# Exploring a nanobody interface with a PadR family regulator

The target is a PadR family transcriptional regulator from Microbacteriaceae.

Target sequence: MDYDLVMKSDSSSSDWSRAAMLLLLLHHLSRAPNHGYGLMDLLRAQGFDVKGATVYPQLSKLQGEGLIRSEWHAPESGPARKVMTITPAGEARLSELLQHWASFQDRLDAALGRNITEGEAR

Starting nanobody, numbered sequentially along its chain: QVQLVESGGGLVQAGGSLRLSCAVSGRDFNIIEMGWFRQAPGKEREFVATINVIGGFKLYADSVKGRFTISRDTAKNMVFLQMNSLKIEDTALYYCAVMPLEDDDDDDGDYLQLYWGQGTQVTVSS

Here is the predicted structure of the unmutated complex.
Amino acid sequence: MDYDLVMKSDSSSSDWSRAAMLLLLLHHLSRAPNHGYGLMDLLRAQGFDVKGATVYPQLSKLQGEGLIRSEWHAPESGPARKVMTITPAGEARLSELLQHWASFQDRLDAALGRNITEGEAR
Amino acid sequence: QVQLVESGGGLVQAGGSLRLSCAVSGRDFNIIEMGWFRQAPGKEREFVATINVIGGFKLYADSVKGRFTISRDTAKNMVFLQMNSLKIEDTALYYCAVMPLEDDDDDDGDYLQLYWGQGTQVTVSS
């Protein structure tokens, strides 16, 4: 049960982006290490309305839970950046979240009278 | 604007200890991470330790792990570095650093930069 999603219920598309934030962050980090700006750029390019004030607390939570690890890169020139990498625990959590999402999607479609079959749009 | 004042540096024998302090003032920024970097003469500035303000998670460079401890005092807006078992190679200018969240209402999002203090010298002698 996703209590936070229910408590923040608002019909705007930005509410859906926030509800999916942990899934999206772990997904992108599973494909390649990245820093916070890079993650926000990826999410915005995919049409998700995200801000640093929302993203960075979630990244801190993932780091504190051991789902990602971080390494500071301080080059001779240019800004220092914190590069984040998904951990094995983070990969497991991503897999679990994807399974829960699929199950939720199935339950929602059933409740709405929309059964998904091969070849039907998702 | 953010102001950073380091203190606690000095001369110490190898195997000794020092405690660095950094006072952070000018709190118009929402700081999300605080920490320490260092630079020895002729070398690039390198990461030492950071502490995440939100969750308190600590990150250390491999070269100092187990010897250095970062901590903070939220009430006084200070960050500390306890340095034990000091080695000659720890000799460097130690910088306090903070990472404010500068993406308040701006969509740019590319403002996660570290602000630096002036540094405090740590010299470890044999």

Structures and outcomes alike are computed, not measured: each effect reflects how a structure prediction model scores the interface.

## 1. What does Y111->E do in the binder's CDR3 loop?

Result: The mutant ranks about level with the starting design, which remains the parent sequence. Binder Y111 has no consistent contact with the target, whereas the glutamate rests against target Y37 and R81 and forms a salt bridge with that arginine. The charges are complementary, yet the new contacts bring no clear computed benefit.

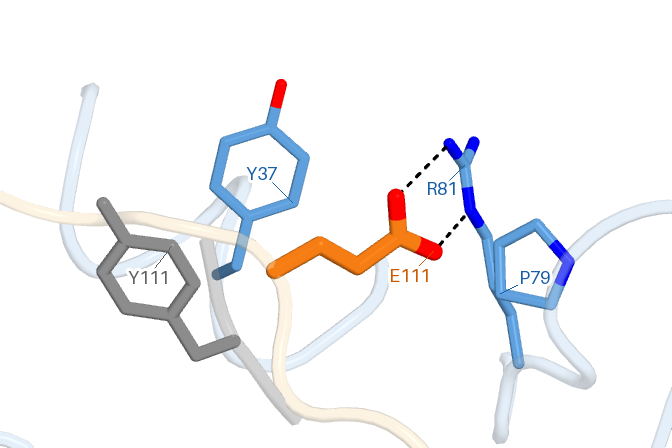
Y111->E near target Y37, P79 and R81, with the old binder laid onto the new pose, the old side chain in gray, the new one in orange and target residues in blue. These views use one predicted model apiece and draw its polar contacts as dashes; the text follows the consensus of the predictions, so the two can differ.

## 2. How does F57->T in CDR2 affect the complex?

Result: The change is predicted to stabilize the complex, and this mutant becomes the parent sequence. The binder's phenylalanine lies against target G64, while the smaller, polar threonine meets the neighboring Q63 on the same helix.

The nanobody also shifts its pose. Binder I32 and L101 now reach target P57, and binder F37 picks up target A80 as binder L114 lets go of it. Removing the bulky ring may let the whole binding face settle more comfortably.

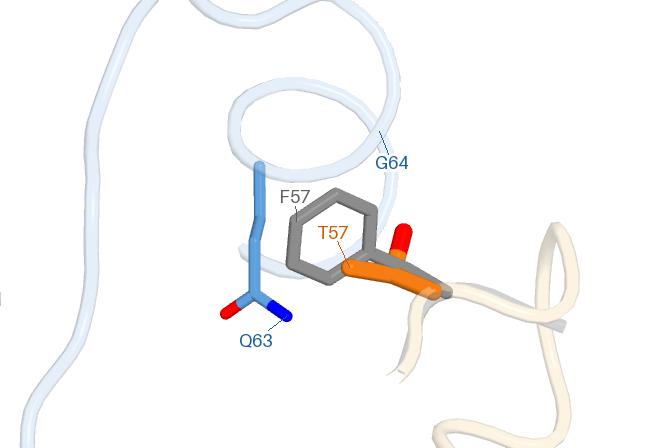
F57->T beside target Q63 and G64.

## 3. What happens with L59->M in CDR2?

Result: Computed binding goes down, so leucine stays. Binder L59 sits against S70 on a target strand. Methionine keeps that contact and extends to target W72, while binder W116 gains a contact with target A80.

Elsewhere, binder I32 parts from target P57, and binder E33 no longer packs against target K82. The longer, more flexible side chain may gain its reach at the expense of the surrounding fit.

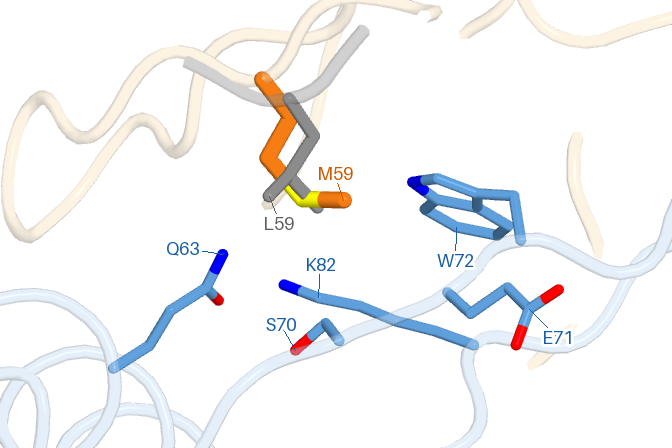
L59->M among target Q63, S70, E71, W72 and K82.

## 4. Does E33->D in CDR1 make a difference?

Result: The two designs are roughly equal by the score, and the parent sequence keeps E33. The binder's glutamate lies against target W72 and K82 and forms a salt bridge with the lysine. Aspartate, one carbon shorter, preserves the bridge and the W72 contact but gives up the packing against K82.

Binder I32 also loses target P57, and binder L112 loses target Y37. Negative charge may matter more here than exact length.

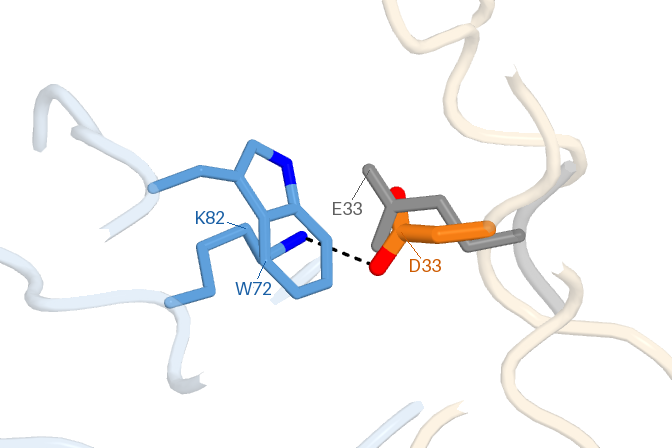
E33->D next to target W72 and K82.

## 5. How does the CDR2 mutant L59->Y fare?

Result: It is far less likely to bind, by the model, and is set aside. Binder L59 rests on target S70, but with tyrosine the model cannot place the nanobody reliably, so there are no new contacts to interpret. Since methionine also ranks lower, a reasonable inference is that this spot suits leucine's compact, branched shape better than a longer or bulkier one.

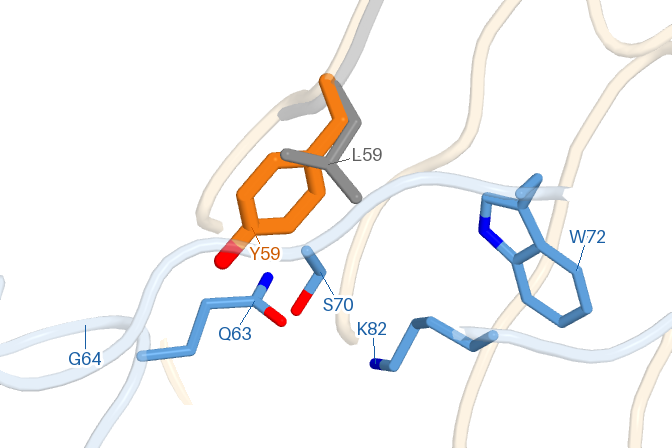
L59->Y laid onto the earlier design's pose, with target Q63, G64, S70, W72 and K82.

## 6. What is the effect of L101->S in CDR3?

Result: The mutant ranks lower, and L101 is retained. The binder's leucine covers a helical patch formed by target A53, Y56 and P57. Serine only grazes target G52 and A53, and binder I32 loses its contact with target P57. A small hydroxyl side chain probably leaves too much of this largely nonpolar surface uncovered.

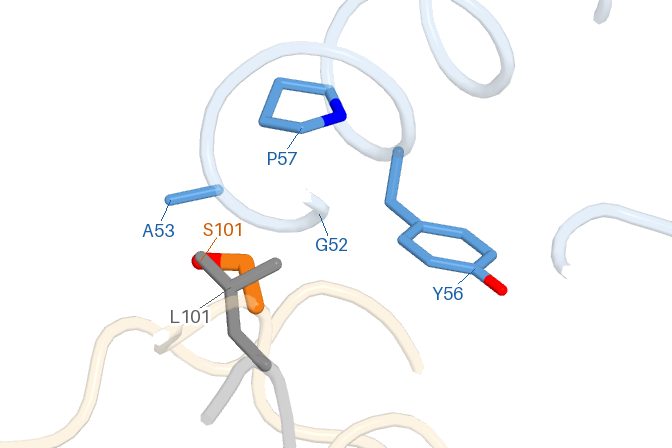
L101->S by target G52, A53, Y56 and P57.

## 7. Where does the CDR1 mutant I32->K rank?

Result: It ranks far lower than the parent sequence, which keeps its isoleucine. Binder I32 nestles against the rings of target Y56 and P57. The lysine mutant yields no dependable binding pose, so any explanation rests on the old contacts. A flexible, charged side chain is probably a poor match for these rings, since burying a charge without a partner is costly.

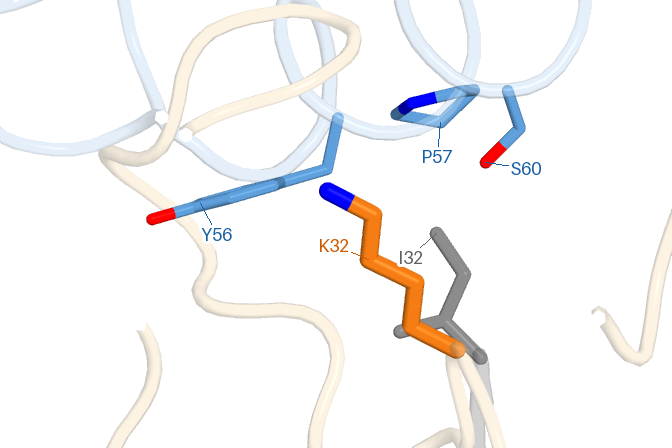
I32->K laid onto the earlier design's pose, near target Y56, P57 and S60.

## 8. What follows from D105->S in CDR3?

Result: Computed binding is essentially unchanged, and the change is not carried forward. Binder D105 only brushes target K51, and serine does the same. Contacts between binder M99 and target W72, and between binder L112 and target Y37, disappear without an evident penalty. Despite the nearby lysine, the aspartate's charge seems to contribute little.

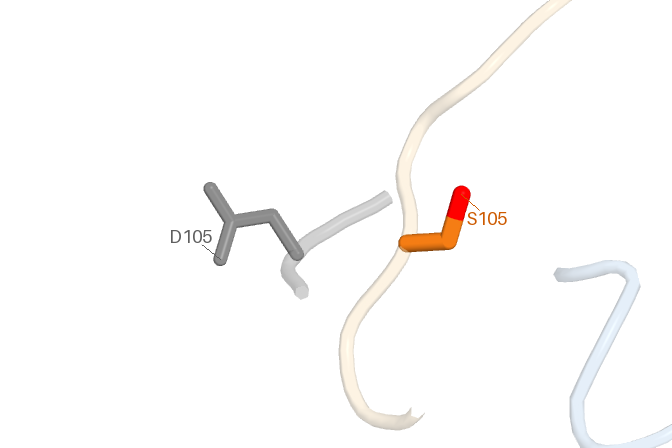
D105->S, with no target residue close enough to be drawn.

## 9. How does the interface respond to L114->P in CDR3?

Result: Proline is predicted to destabilize the complex severely, so L114 stays. The binder's leucine leans on target W72, whereas proline meets target A80 in a shifted pose.

Binder T50 loses its hydrogen bond to W72, and packing is lost between binder E33 and target K82 and between binder F37 and target A80. Proline both shortens the side chain's reach and constrains the backbone, and either could upset the arrangement around the tryptophan.

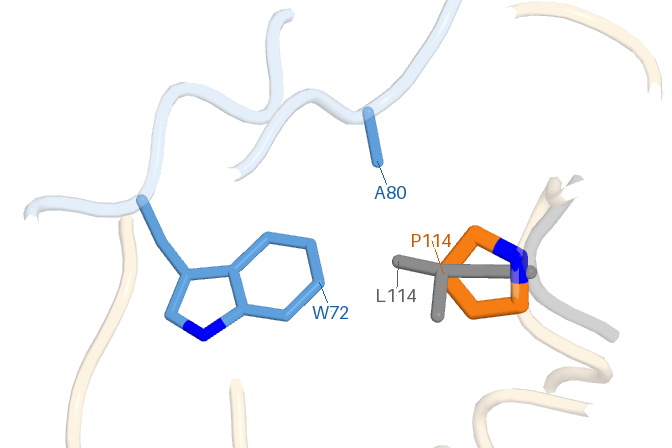
L114->P with target W72 and A80.

## 10. What does Y111->E do in a binder that carries T57?

Result: This mutant is superior by the score and becomes the parent sequence, now carrying F57->T/Y111->E. Binder Y111 makes only glancing contact with target Y56. The glutamate lies against target Y37 and forms a salt bridge with target R81, while binder L112 gives up its own contact with Y37.

Trading a loosely engaged ring for a charge pair plausibly explains the gain. The same change is neutral in the starting design, so its value appears to depend on the pose that comes with T57.

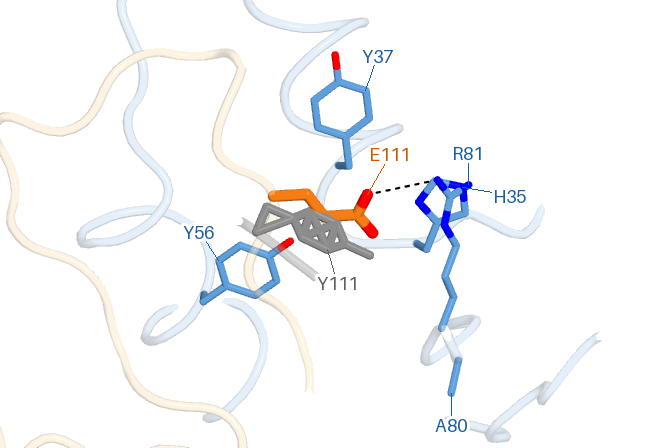
Y111->E among target H35, Y37, Y56, A80 and R81.

## 11. How does L114->V in CDR3 compare with the parent sequence?

Result: Valine is inferior by the score and is not adopted. Like binder L114, it touches target W72, and it adds target A80. However, the hydrogen bond from binder T50 to W72 disappears, and one from binder E33 appears. The shorter side chain may alter how the tryptophan is held, which suggests that being hydrophobic is not enough at this position.

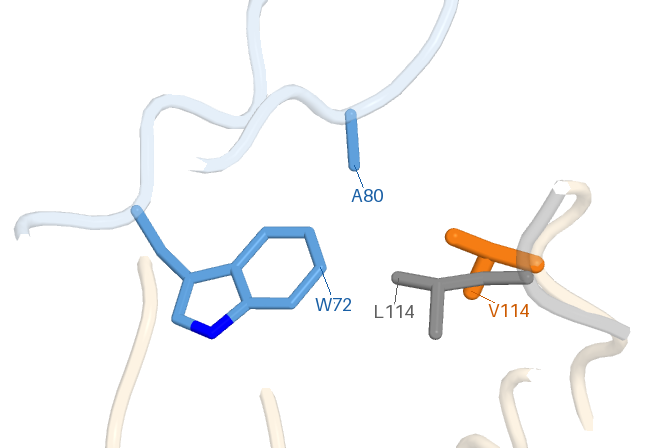
L114->V alongside target W72 and A80.

## 12. What comes of N52->D in CDR2?

Result: Computed binding goes up, and the change joins F57->T/Y111->E in the parent sequence. Binder N52 touches target S60 and hydrogen bonds to it. Aspartate keeps both interactions, adding a hydrogen bond to target Q63 and a salt bridge with target K82. Its advantage probably lies in offering a negative charge in nearly the same shape.

Farther away, the backbone of binder G109 gains a hydrogen bond to target Y37, and binder L101 reaches target G52. The mutant comes out ahead even though binder I32 and L101 lose target P57 and binder D107 approaches the similarly charged target D49.

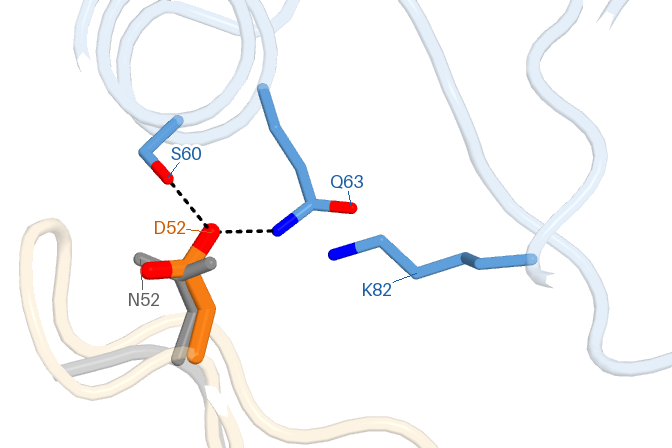
N52->D with target S60, Q63 and K82.

## 13. What does T57->R in CDR2 mean for predicted binding?

Result: By the model, the mutant is less likely to bind, so T57 remains. The binder's threonine sits against target Q63, while arginine hydrogen bonds to the backbone of target G64.

Meanwhile, binder D52 loses its packing against target S60, its hydrogen bond to Q63 and its salt bridge with K82. Both arginine and phenylalanine trail threonine at position 57, suggesting that large side chains hinder the fit of CDR2 along this helix.

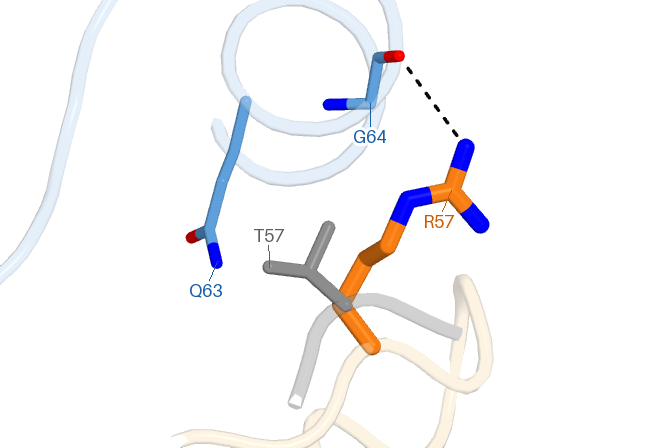
T57->R near target Q63 and G64.

## 14. How does the model judge D52->Y in CDR2?

Result: The mutant ranks lower, and the parent sequence keeps D52. Tyrosine touches target S60 and K82 and hydrogen bonds to the lysine, but it lacks the aspartate's salt bridge and its hydrogen bonds to target S60 and Q63.

Among other adjustments, binder I54 and T57 form new hydrogen bonds with target S60, although I54 stops packing against it. These additions apparently cannot make up for the loss of a small, charged side chain.

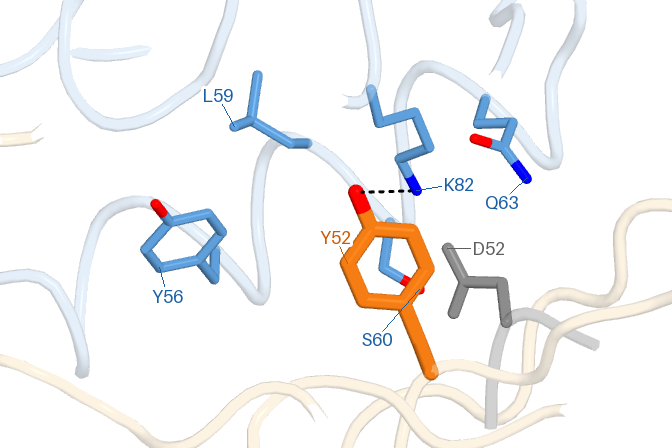
D52->Y among target Y56, L59, S60, Q63 and K82.

## 15. What happens when CDR3 carries L114->R?

Result: Computed binding goes down sharply, and the mutant is discarded. Where binder L114 rests on target W72, arginine finds no lasting partner, and the pose moves. The salt bridge from binder D52 to target K82 is lost, as is the backbone hydrogen bond from binder G109 to target Y37.

With proline and valine also ranking lower, leucine's particular fit against the tryptophan seems to help position the whole nanobody.

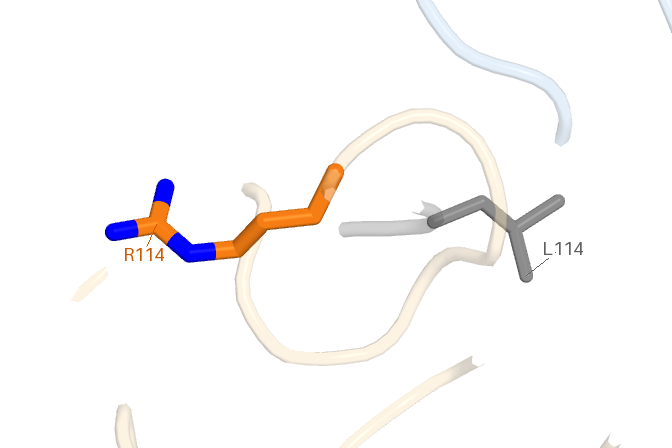
L114->R with the old binder laid onto the new pose and no target residue near enough to be drawn.

## 16. Does D105->N in CDR3 alter the ranking?

Result: The ranking holds about steady, and the parent sequence stays as it is. Binder D105 has only a faint contact with target K51, and asparagine has no consistent one at all. Binder D107 is no longer close to the like charge of target D49, without a clear benefit. Together with the serine mutant, this suggests that position 105 is peripheral.

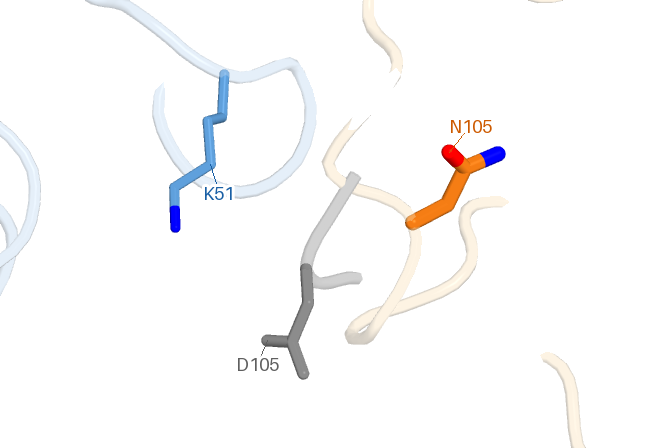
D105->N with target K51.

## What does this target want from a binder?

The best design overall carries N52->D/F57->T/Y111->E. It ranks far higher than the starting nanobody, and its interface is predicted with moderate confidence.

Final sequence: QVQLVESGGGLVQAGGSLRLSCAVSGRDFNIIEMGWFRQAPGKEREFVATIDVIGGTKLYADSVKGRFTISRDTAKNMVFLQMNSLKIEDTALYYCAVMPLEDDDDDDGDELQLYWGQGTQVTVSS

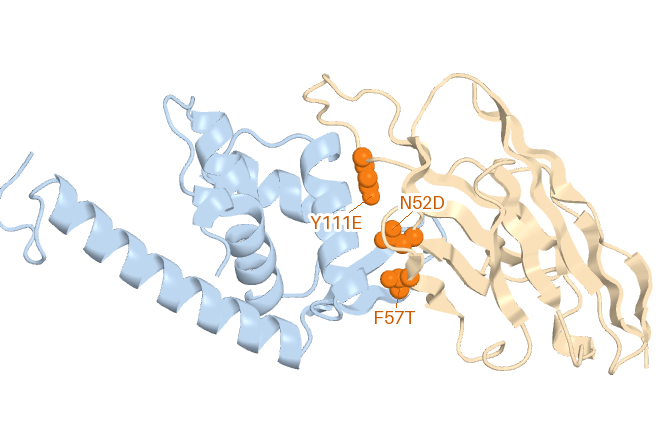
The whole final complex, with the target in pale blue, the binder in pale orange and the side chains that differ from the start as orange spheres.

The predictions favor a well-fitted, mostly hydrophobic cradle for target W72, formed by binder E33, F37, F47, T50 and L114. Leucine outranks every alternative tried at 114, while the roles of F37, F47 and T50 are inferred from contacts alone. Aliphatic side chains are also preferred at binder I32, against target Y56, at binder L101, against target G52 and A53, and at binder L59, against target S70.

Around that packing, the model favors acidic side chains that reach the target's basic residues. Binder D52 pairs with target K82, as does either glutamate or aspartate at binder position 33. Binder E111 pairs with target R81, though its benefit appears only once the small, polar T57 is in place. Binder position 105, with no firm partner, tolerates losing its charge.

The changes to avoid, by these predictions, are a positive charge at binder position 32 or 114, proline or valine at 114, serine at 101, large side chains at 52 or 57, and methionine or tyrosine at 59. Several of these make new contacts and still rank lower, so each added contact needs to be weighed against what the rest of the interface loses.